# Fitting a minibinder to a Neisseria phage-associated protein

A phenylalanine stands out from one helix of our target, a phage-associated protein from Neisseria, with tryptophans and aliphatic side chains nearby. Facing it is a helical minibinder of 77 residues.

Target sequence: MNILEKLRSNATSAKYQVFNPNGADYLFEGTLLYQHKSDDGKHVLVKVYESRKGKFVVEDKTCKPVKVHVTSDWLSIFGTIGYDEWAKNIYRELGIEEFQRI

Starting binder: SNMSQEELQRAAKVWFRVMYFAFKGDHEVAVKILRKFGSKEVIEAIPLEDLKYLLKVVENDPELRKAIEDAIKKAEQ

The two are predicted to dock like this:
């Protein structure tokens, strides 16, 4: 099984309500596929859900205001996942640009 | 293969970051992440469509290209 299939098999179906800053909240039955927490474990930074109707919901709490993206295409999710602490540490270790110049 | 939940979460992080940079066109960054964190087990667990996309990303890295080709072959039986 690939990563996505393994995430699906480990997830429990439930009803979810996800806050939408631009309109009515999203309400769906589905699974929480992936959750990324801060290094200290105290803060949830990103959640990725899959609805029973085949939609993916990405809640990116690293943004202000929180950014929510809904798509039918799993591949487009990669373009919406922003920086987090883990990614920044990897980028710095690899010598990638670490600072915005303003 | 039979990954623990912790191993699966780490594999998912690697997969997300590699694909993030691949879609941005930052192929050199994606390759660096794969070299550092892309164990055989992680690469074999990447979804088939993403593995095929990554072939062009790793085209100039013979070791990674072979690893991804082997993972594709295994996924297709």
């Amino acid at each position: 099984m690939n990563i996505l299939e393994k995430l699906r098999s480990n997830a429990t179906s439930a009803k979810y309500q996800v806050f939408n800053p631009n309109g009515a909240d999203y309400l769906f039955e589905g699974t929480l596929l992936y959750q990324h927490k801060s290094d200290d474990g105290k803060h949830v930074l990103v959640k990725v859900y899959e609805s029973r109707k085949g939609k993916f919901v990405v809640e990116d709490k690293t943004c202000k205001p929180v950014k929510v993206h809904v798509t039918s295409d799993w591949l487009s999710i990669f373009g919406t996942i922003g920086y987090d602490e883990w990614a920044k540490n990897i980028y710095r270790e690899l010598g990638i640009e670490e600072f915005q110049r303003i | 293969s039979n990954m623990s939940q912790e191993e699966l979460q780490r594999a998912a992080k690697v997969w997300f970051r590699v694909m993030y940079f691949a879609f941005k066109g930052d192929h050199e960054v994606a390759v660096k992440i794969l070299r550092k964190f892309g164990s055989k087990e992680v690469i074999e667990a990447i979804p088939l469509e993403d593995l095929k996309y990554l072939l062009k990303v790793v085209e100039n890295d013979p070791e990674l290209r072979k690893a991804i080709e082997d993972a594709i072959k295994k996924a297709e039986q």

That phenylalanine is target F78, and the binder's first helix lies across it. Every structure here is computed, and every verdict on binding comes from a prediction, not a measurement. Mutations are always in the binder. Each mutant is built on and compared with the template, the best design so far.

## The target's N-terminal helix

The prediction for M3F is greatly improved binding. Binder M3, in a loop, has no steady contact, whereas F3 rests against target K6. The ring plausibly covers the hydrocarbon part of that lysine, though new contacts elsewhere, including a salt bridge from binder R17 to target E93, may contribute. This mutant becomes the template.

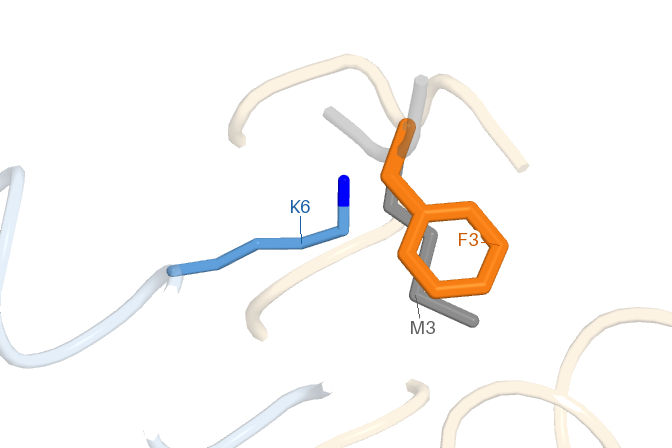
M3F beside target K6, with the old side chain gray, the new one orange and target residues blue. Each close-up shows one of several predicted models, with close polar atoms joined by dashes; the discussion ignores those that don't recur across predictions.

The next mutation is A45F, and the predicted hold on the target is far looser. A45, in the binder's third helix, touches target I3 and shares a backbone hydrogen bond with it. The mutant has no reliable pose, so contacts cannot tell us why it fails. We keep alanine.

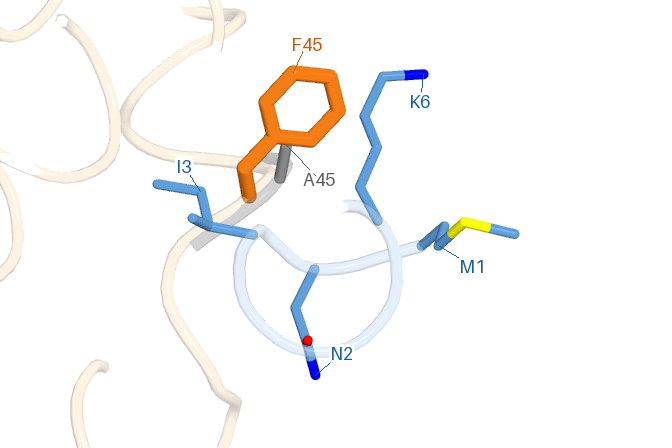
A45F near target M1, N2, I3 and K6.

## The central hydrophobic patch and its edges

The F16I/E49K mutant underperforms the template in predicted binding. Binder F16 reaches target Y34, V48, F78, I81 and W86, but isoleucine reaches only Y34 and F78. K49 turns a like-charge encounter with target D73 into a salt bridge, while losing contact with target L75. Lost hydrophobic packing probably outweighs the better charge pairing, but the mutations are not separated. Both are dropped.

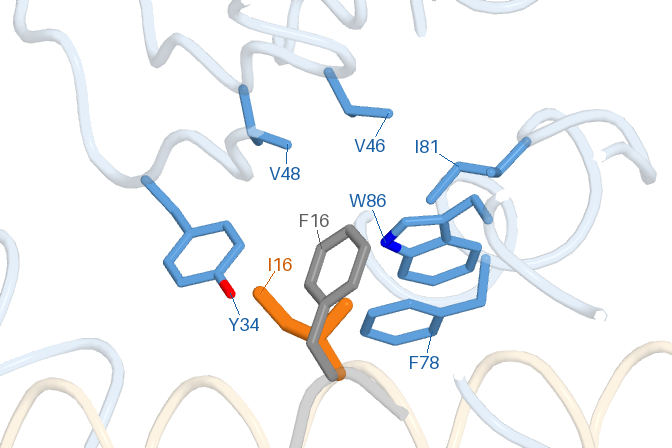
F16I among target Y34, V48, F78, I81 and W86.

With L8Y in place, predicted binding stays about level. Leucine lies against target I3, K6 and L7. Tyrosine keeps K6 and hydrogen-bonds to the backbone of target M1, apparently an even trade of nonpolar contact for a polar bond. The template stands.

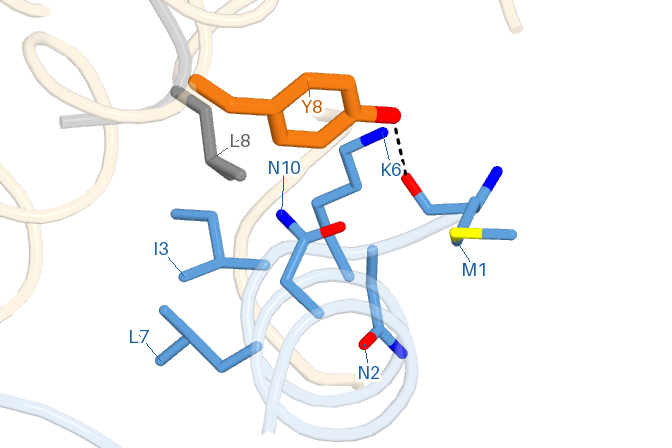
L8Y beside target M1, I3, K6 and L7.

F16N is computed to be strongly unfavorable, and no trustworthy pose emerges. A small polar amide is presumably a poor substitute for a ring lying among the target's hydrophobic side chains. F16 stays.

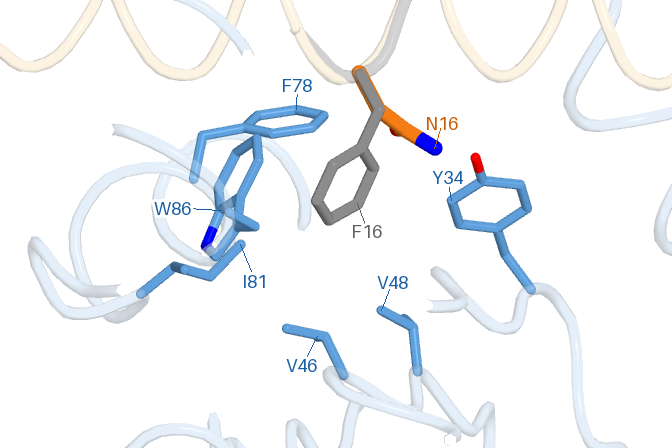
F16N laid onto the template's pose, among target Y34, V48, F78, I81 and W86.

If Y20F/F23M is applied, binding is expected to go up. F20 keeps tyrosine's contacts with target I81 and W86 and adds Y83, while M23 meets target L75 and F78 as phenylalanine does. Removing a hydroxyl may suit this nonpolar surface, but neither mutation can claim the gain alone. Both enter the template.

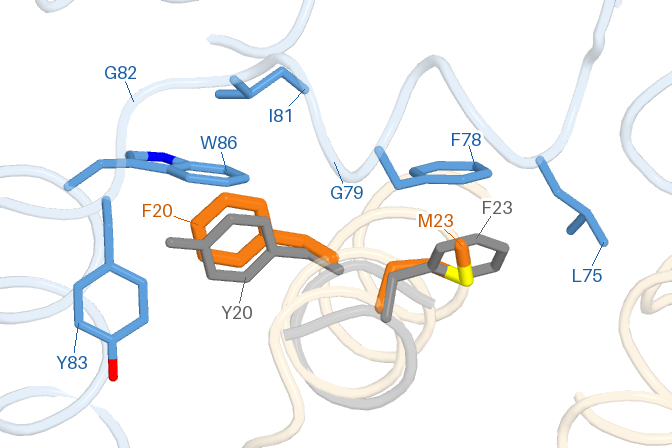
Y20F/F23M against target L75, F78, I81, Y83 and W86.

## The flanks of the site

For L8W/F37L, the calculation gives improved binding. W8 keeps leucine's contacts with target I3 and K6 and exchanges L7 for N2. Binder L37 only grazes target L94, which phenylalanine lies against. The broad indole covering the start of the target chain is the likelier source of the gain, though it is not isolated here. Both mutations are carried forward, even though binder F3 loses its contact with K6.

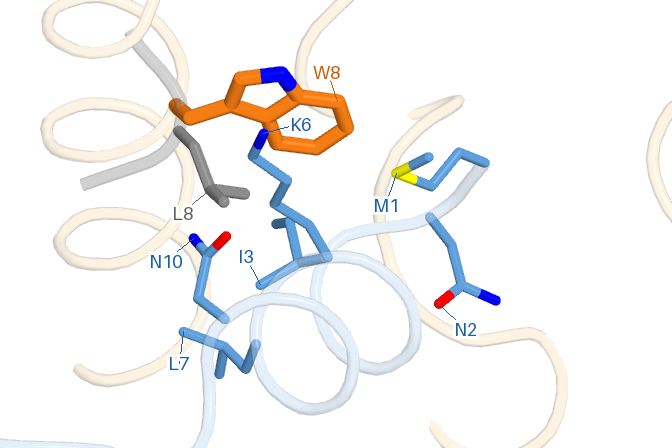
L8W beside target N2, I3, K6 and L7.

With W15Y, the modelled hold on the target is looser. Binder W15 spans target I3, L7, W74 and F78. Tyrosine hydrogen-bonds to W74 but no longer reaches L7, suggesting that a polar bond does not repay the smaller nonpolar surface. Tryptophan is retained.

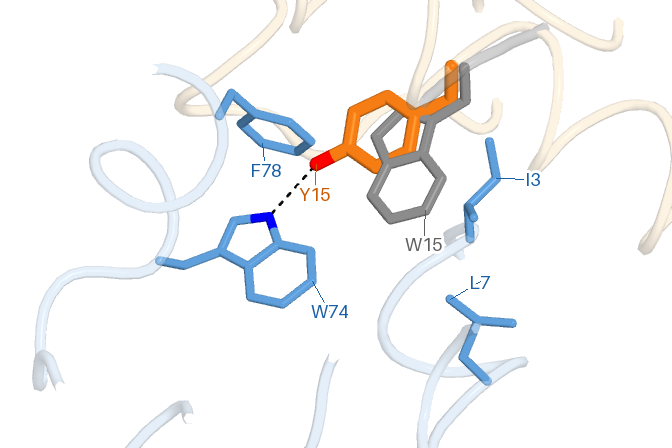
W15Y among target I3, L7, W74 and F78.

The double mutant W15Y/R17S falls short of the template in predicted binding. Here Y15 keeps tryptophan's partners, so losing L7 cannot be the general explanation for tyrosine's showing. Binder R17 touches target H36 and I90 and forms salt bridges with D39 and E93, while serine keeps only I90. Either mutation could be responsible, and neither is kept.

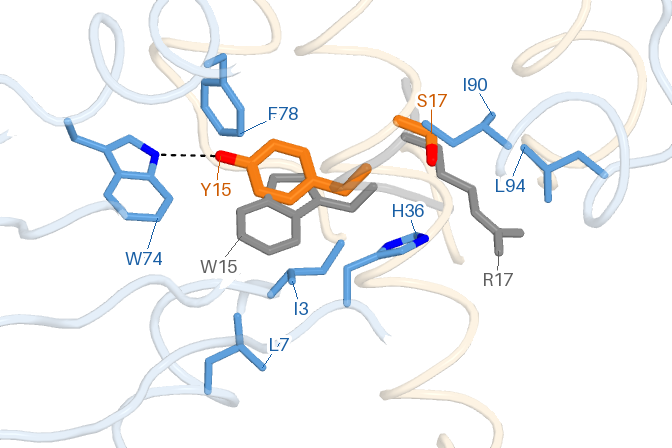
W15Y/R17S with target I3, L7, H36, W74, F78 and I90.

Under R17K, computed binding holds roughly steady. Lysine still lies against target H36 and I90 but makes neither salt bridge. Those particular ion pairs therefore seem dispensable when a long, positive side chain remains. The template keeps arginine.

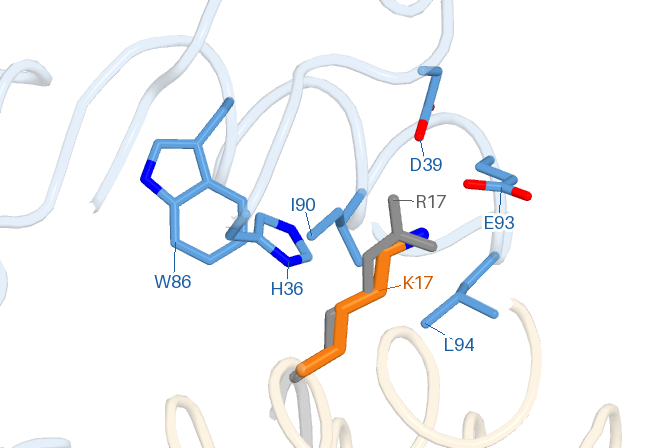
R17K near target H36, D39, I90 and E93.

## The surface around target W86 and I90

F20L comes out as favorable in the prediction. Binder F20 touches target I81, G82, Y83, W86, A87 and I90, and leucine only I81 and W86. However, binder F21 now meets W86, and binder V29 and I33 meet I90. The smaller side chain may let its neighbors settle onto the target, so a residue's own contacts can be a poor guide to its value. L20 joins the template.

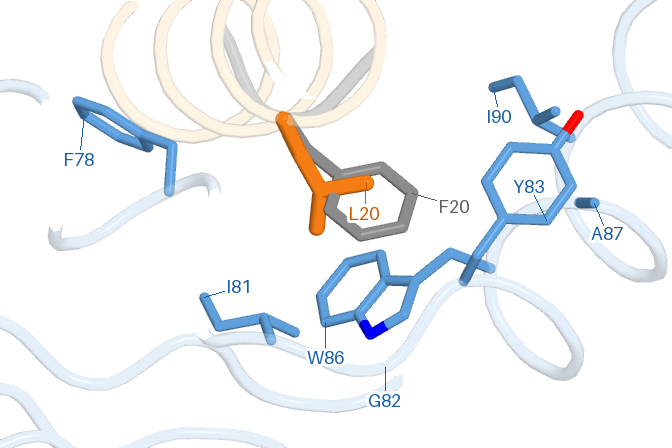
F20L against target I81, Y83, W86 and I90.

Apply R17S alone, and binding is expected to go down. In this template, arginine contacts target H36 and pairs with E93, whereas serine touches only I90. Since lysine is tolerated, the loss probably reflects missing length, missing charge or both. R17 remains.

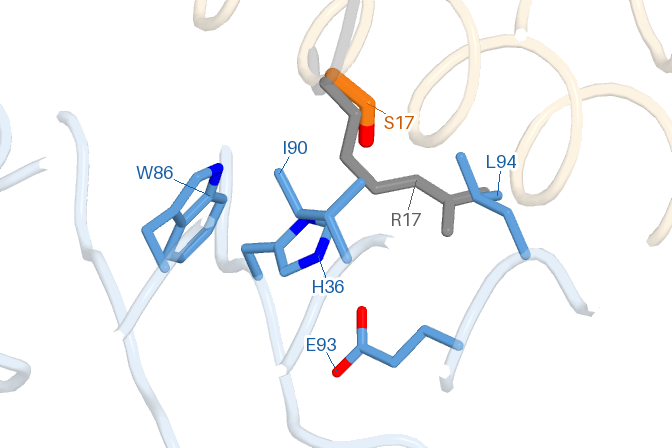
R17S near target H36, I90 and E93.

The forecast for L20F/G38A is impaired binding. The restored ring regains target G82 and Y83, but binder F21 leaves W86 and binder V29 leaves I90. Binder residue 38 makes no steady contact as either glycine or alanine. This fits the idea that a ring at 20 hinders its neighbors, although an effect of alanine on the loop cannot be excluded. The template is unchanged.

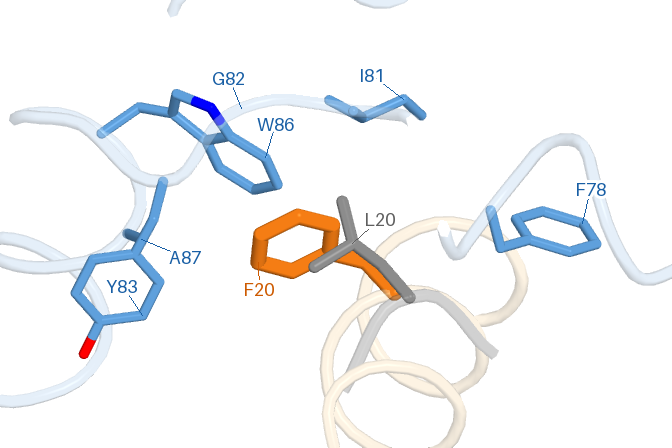
L20F beside target I81, G82, Y83 and W86.

## The patch between target I3 and W74

W15Y, now on the L20 template, loosens the predicted hold. Tyrosine again hydrogen-bonds to target W74 and gives up L7. The repeat suggests that the larger indole fills this patch better, and W15 stays.

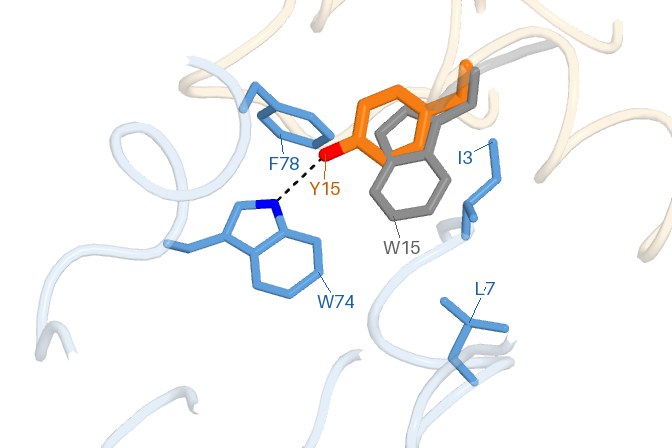
W15Y with target I3, L7, W74 and F78.

The W15V/A45W mutant trails the template in computed binding. Valine only brushes target I3 and loses L7, W74 and F78. W45 preserves alanine's contact and backbone hydrogen bond with I3, so a large ring can be accommodated here, and bulk alone does not explain A45F. The emptied space at 15 is the likelier cost, though the pair leaves that unproven. Neither is adopted.

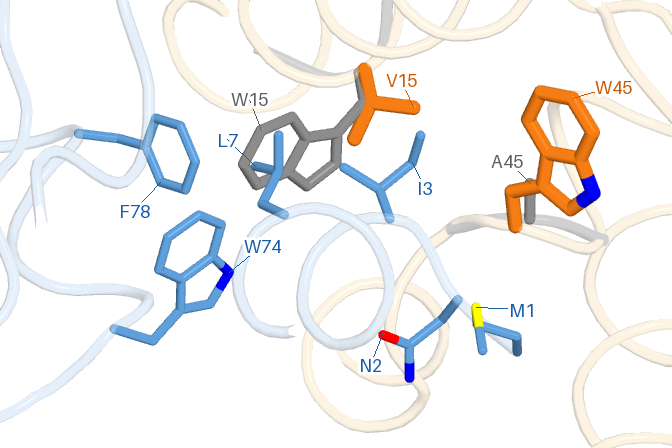
W15V/A45W near target N2, I3, L7, W74 and F78.

With W15Y/R17S on this template, predicted binding falls. Y15 hydrogen-bonds to target W74 but misses L7, and S17 exchanges target H36 and E93 for I90. Binder K13 picks up a salt bridge to E93, evidently too little compensation for two mutations that each do worse alone. We discard the pair.

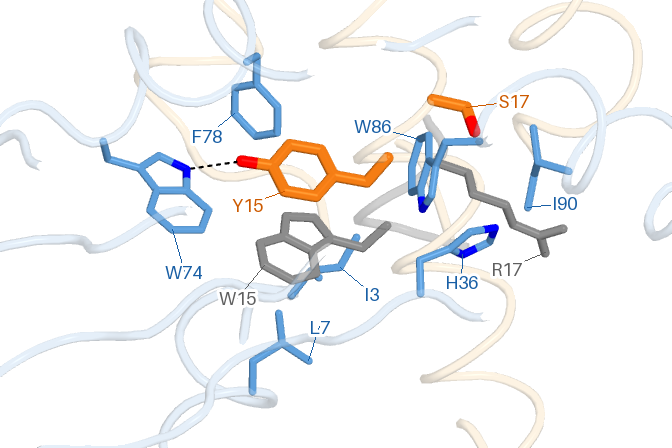
W15Y/R17S among target I3, L7, H36, W74, F78 and I90.

## The target's N-terminus and the center of the site

W8S is modelled as highly unfavorable. Tryptophan covers target M1, N2, I3 and K6, while serine offers only a hydrogen bond to K6. Together with the level result for L8Y, this suggests that position 8 needs a sizable packing surface. W8 is kept.

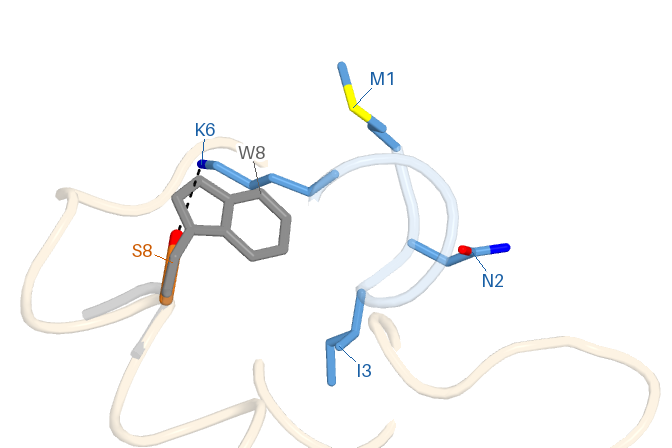
W8S beside target M1, N2, I3 and K6.

If F16H is introduced, binding is expected to drop sharply. Histidine holds on to target I81 and W86 but loses Y34, H36, V46 and F78. A smaller, polar ring appears insufficient, in line with the other substitutions here. F16 is retained.

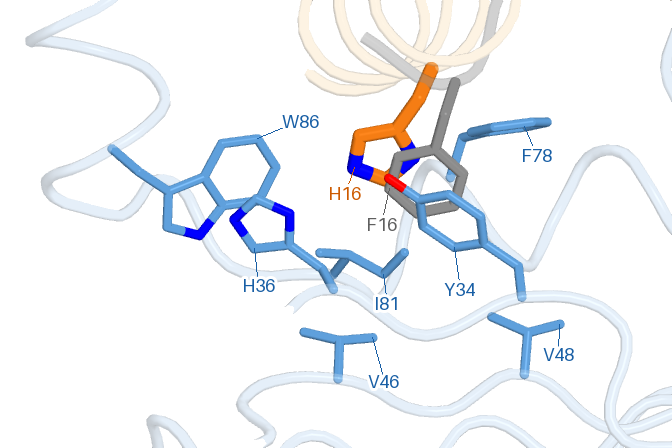
F16H among target Y34, H36, V46, F78, I81 and W86.

## The whole interface

The best design overall is the template established by F20L, which carries M3F/L8W/Y20L/F23M/F37L relative to the start. It is predicted to bind far better than the starting binder, with a confidently modelled interface.

Final binder: SNFSQEEWQRAAKVWFRVMLFAMKGDHEVAVKILRKLGSKEVIEAIPLEDLKYLLKVVENDPELRKAIEDAIKKAEQ

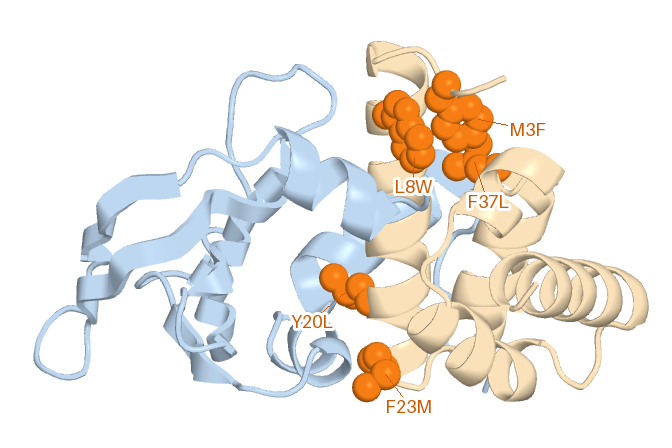
The final complex, with the target pale blue, the binder pale orange and side chains that differ from the start as orange spheres.

What does this target want? The predictions favor large hydrophobic side chains along the binder's first helix: tryptophan at 8 over the target's N-terminus, tryptophan at 15 between target I3, L7, W74 and F78, and phenylalanine at 16 between target Y34, F78, I81 and W86. At 20 they prefer leucine to phenylalanine, apparently to leave room for neighbors. At 17 they favor a long, positive side chain near target H36 and E93, with lysine matching arginine where tested.

Phenylalanine at 3 brings a large predicted gain, although its contact does not persist and its role is uncertain. M23 and L37 arrive only alongside other mutations, so their own value is unknown. Alanine remains the best-supported choice at 45, where the binder's backbone bonds to target I3.

The predictions disfavor serine at 8 or 17, tyrosine at 15, polar residues at 16 and phenylalanine at 45. Above all, they argue against giving up broad hydrophobic contact for a lone hydrogen bond.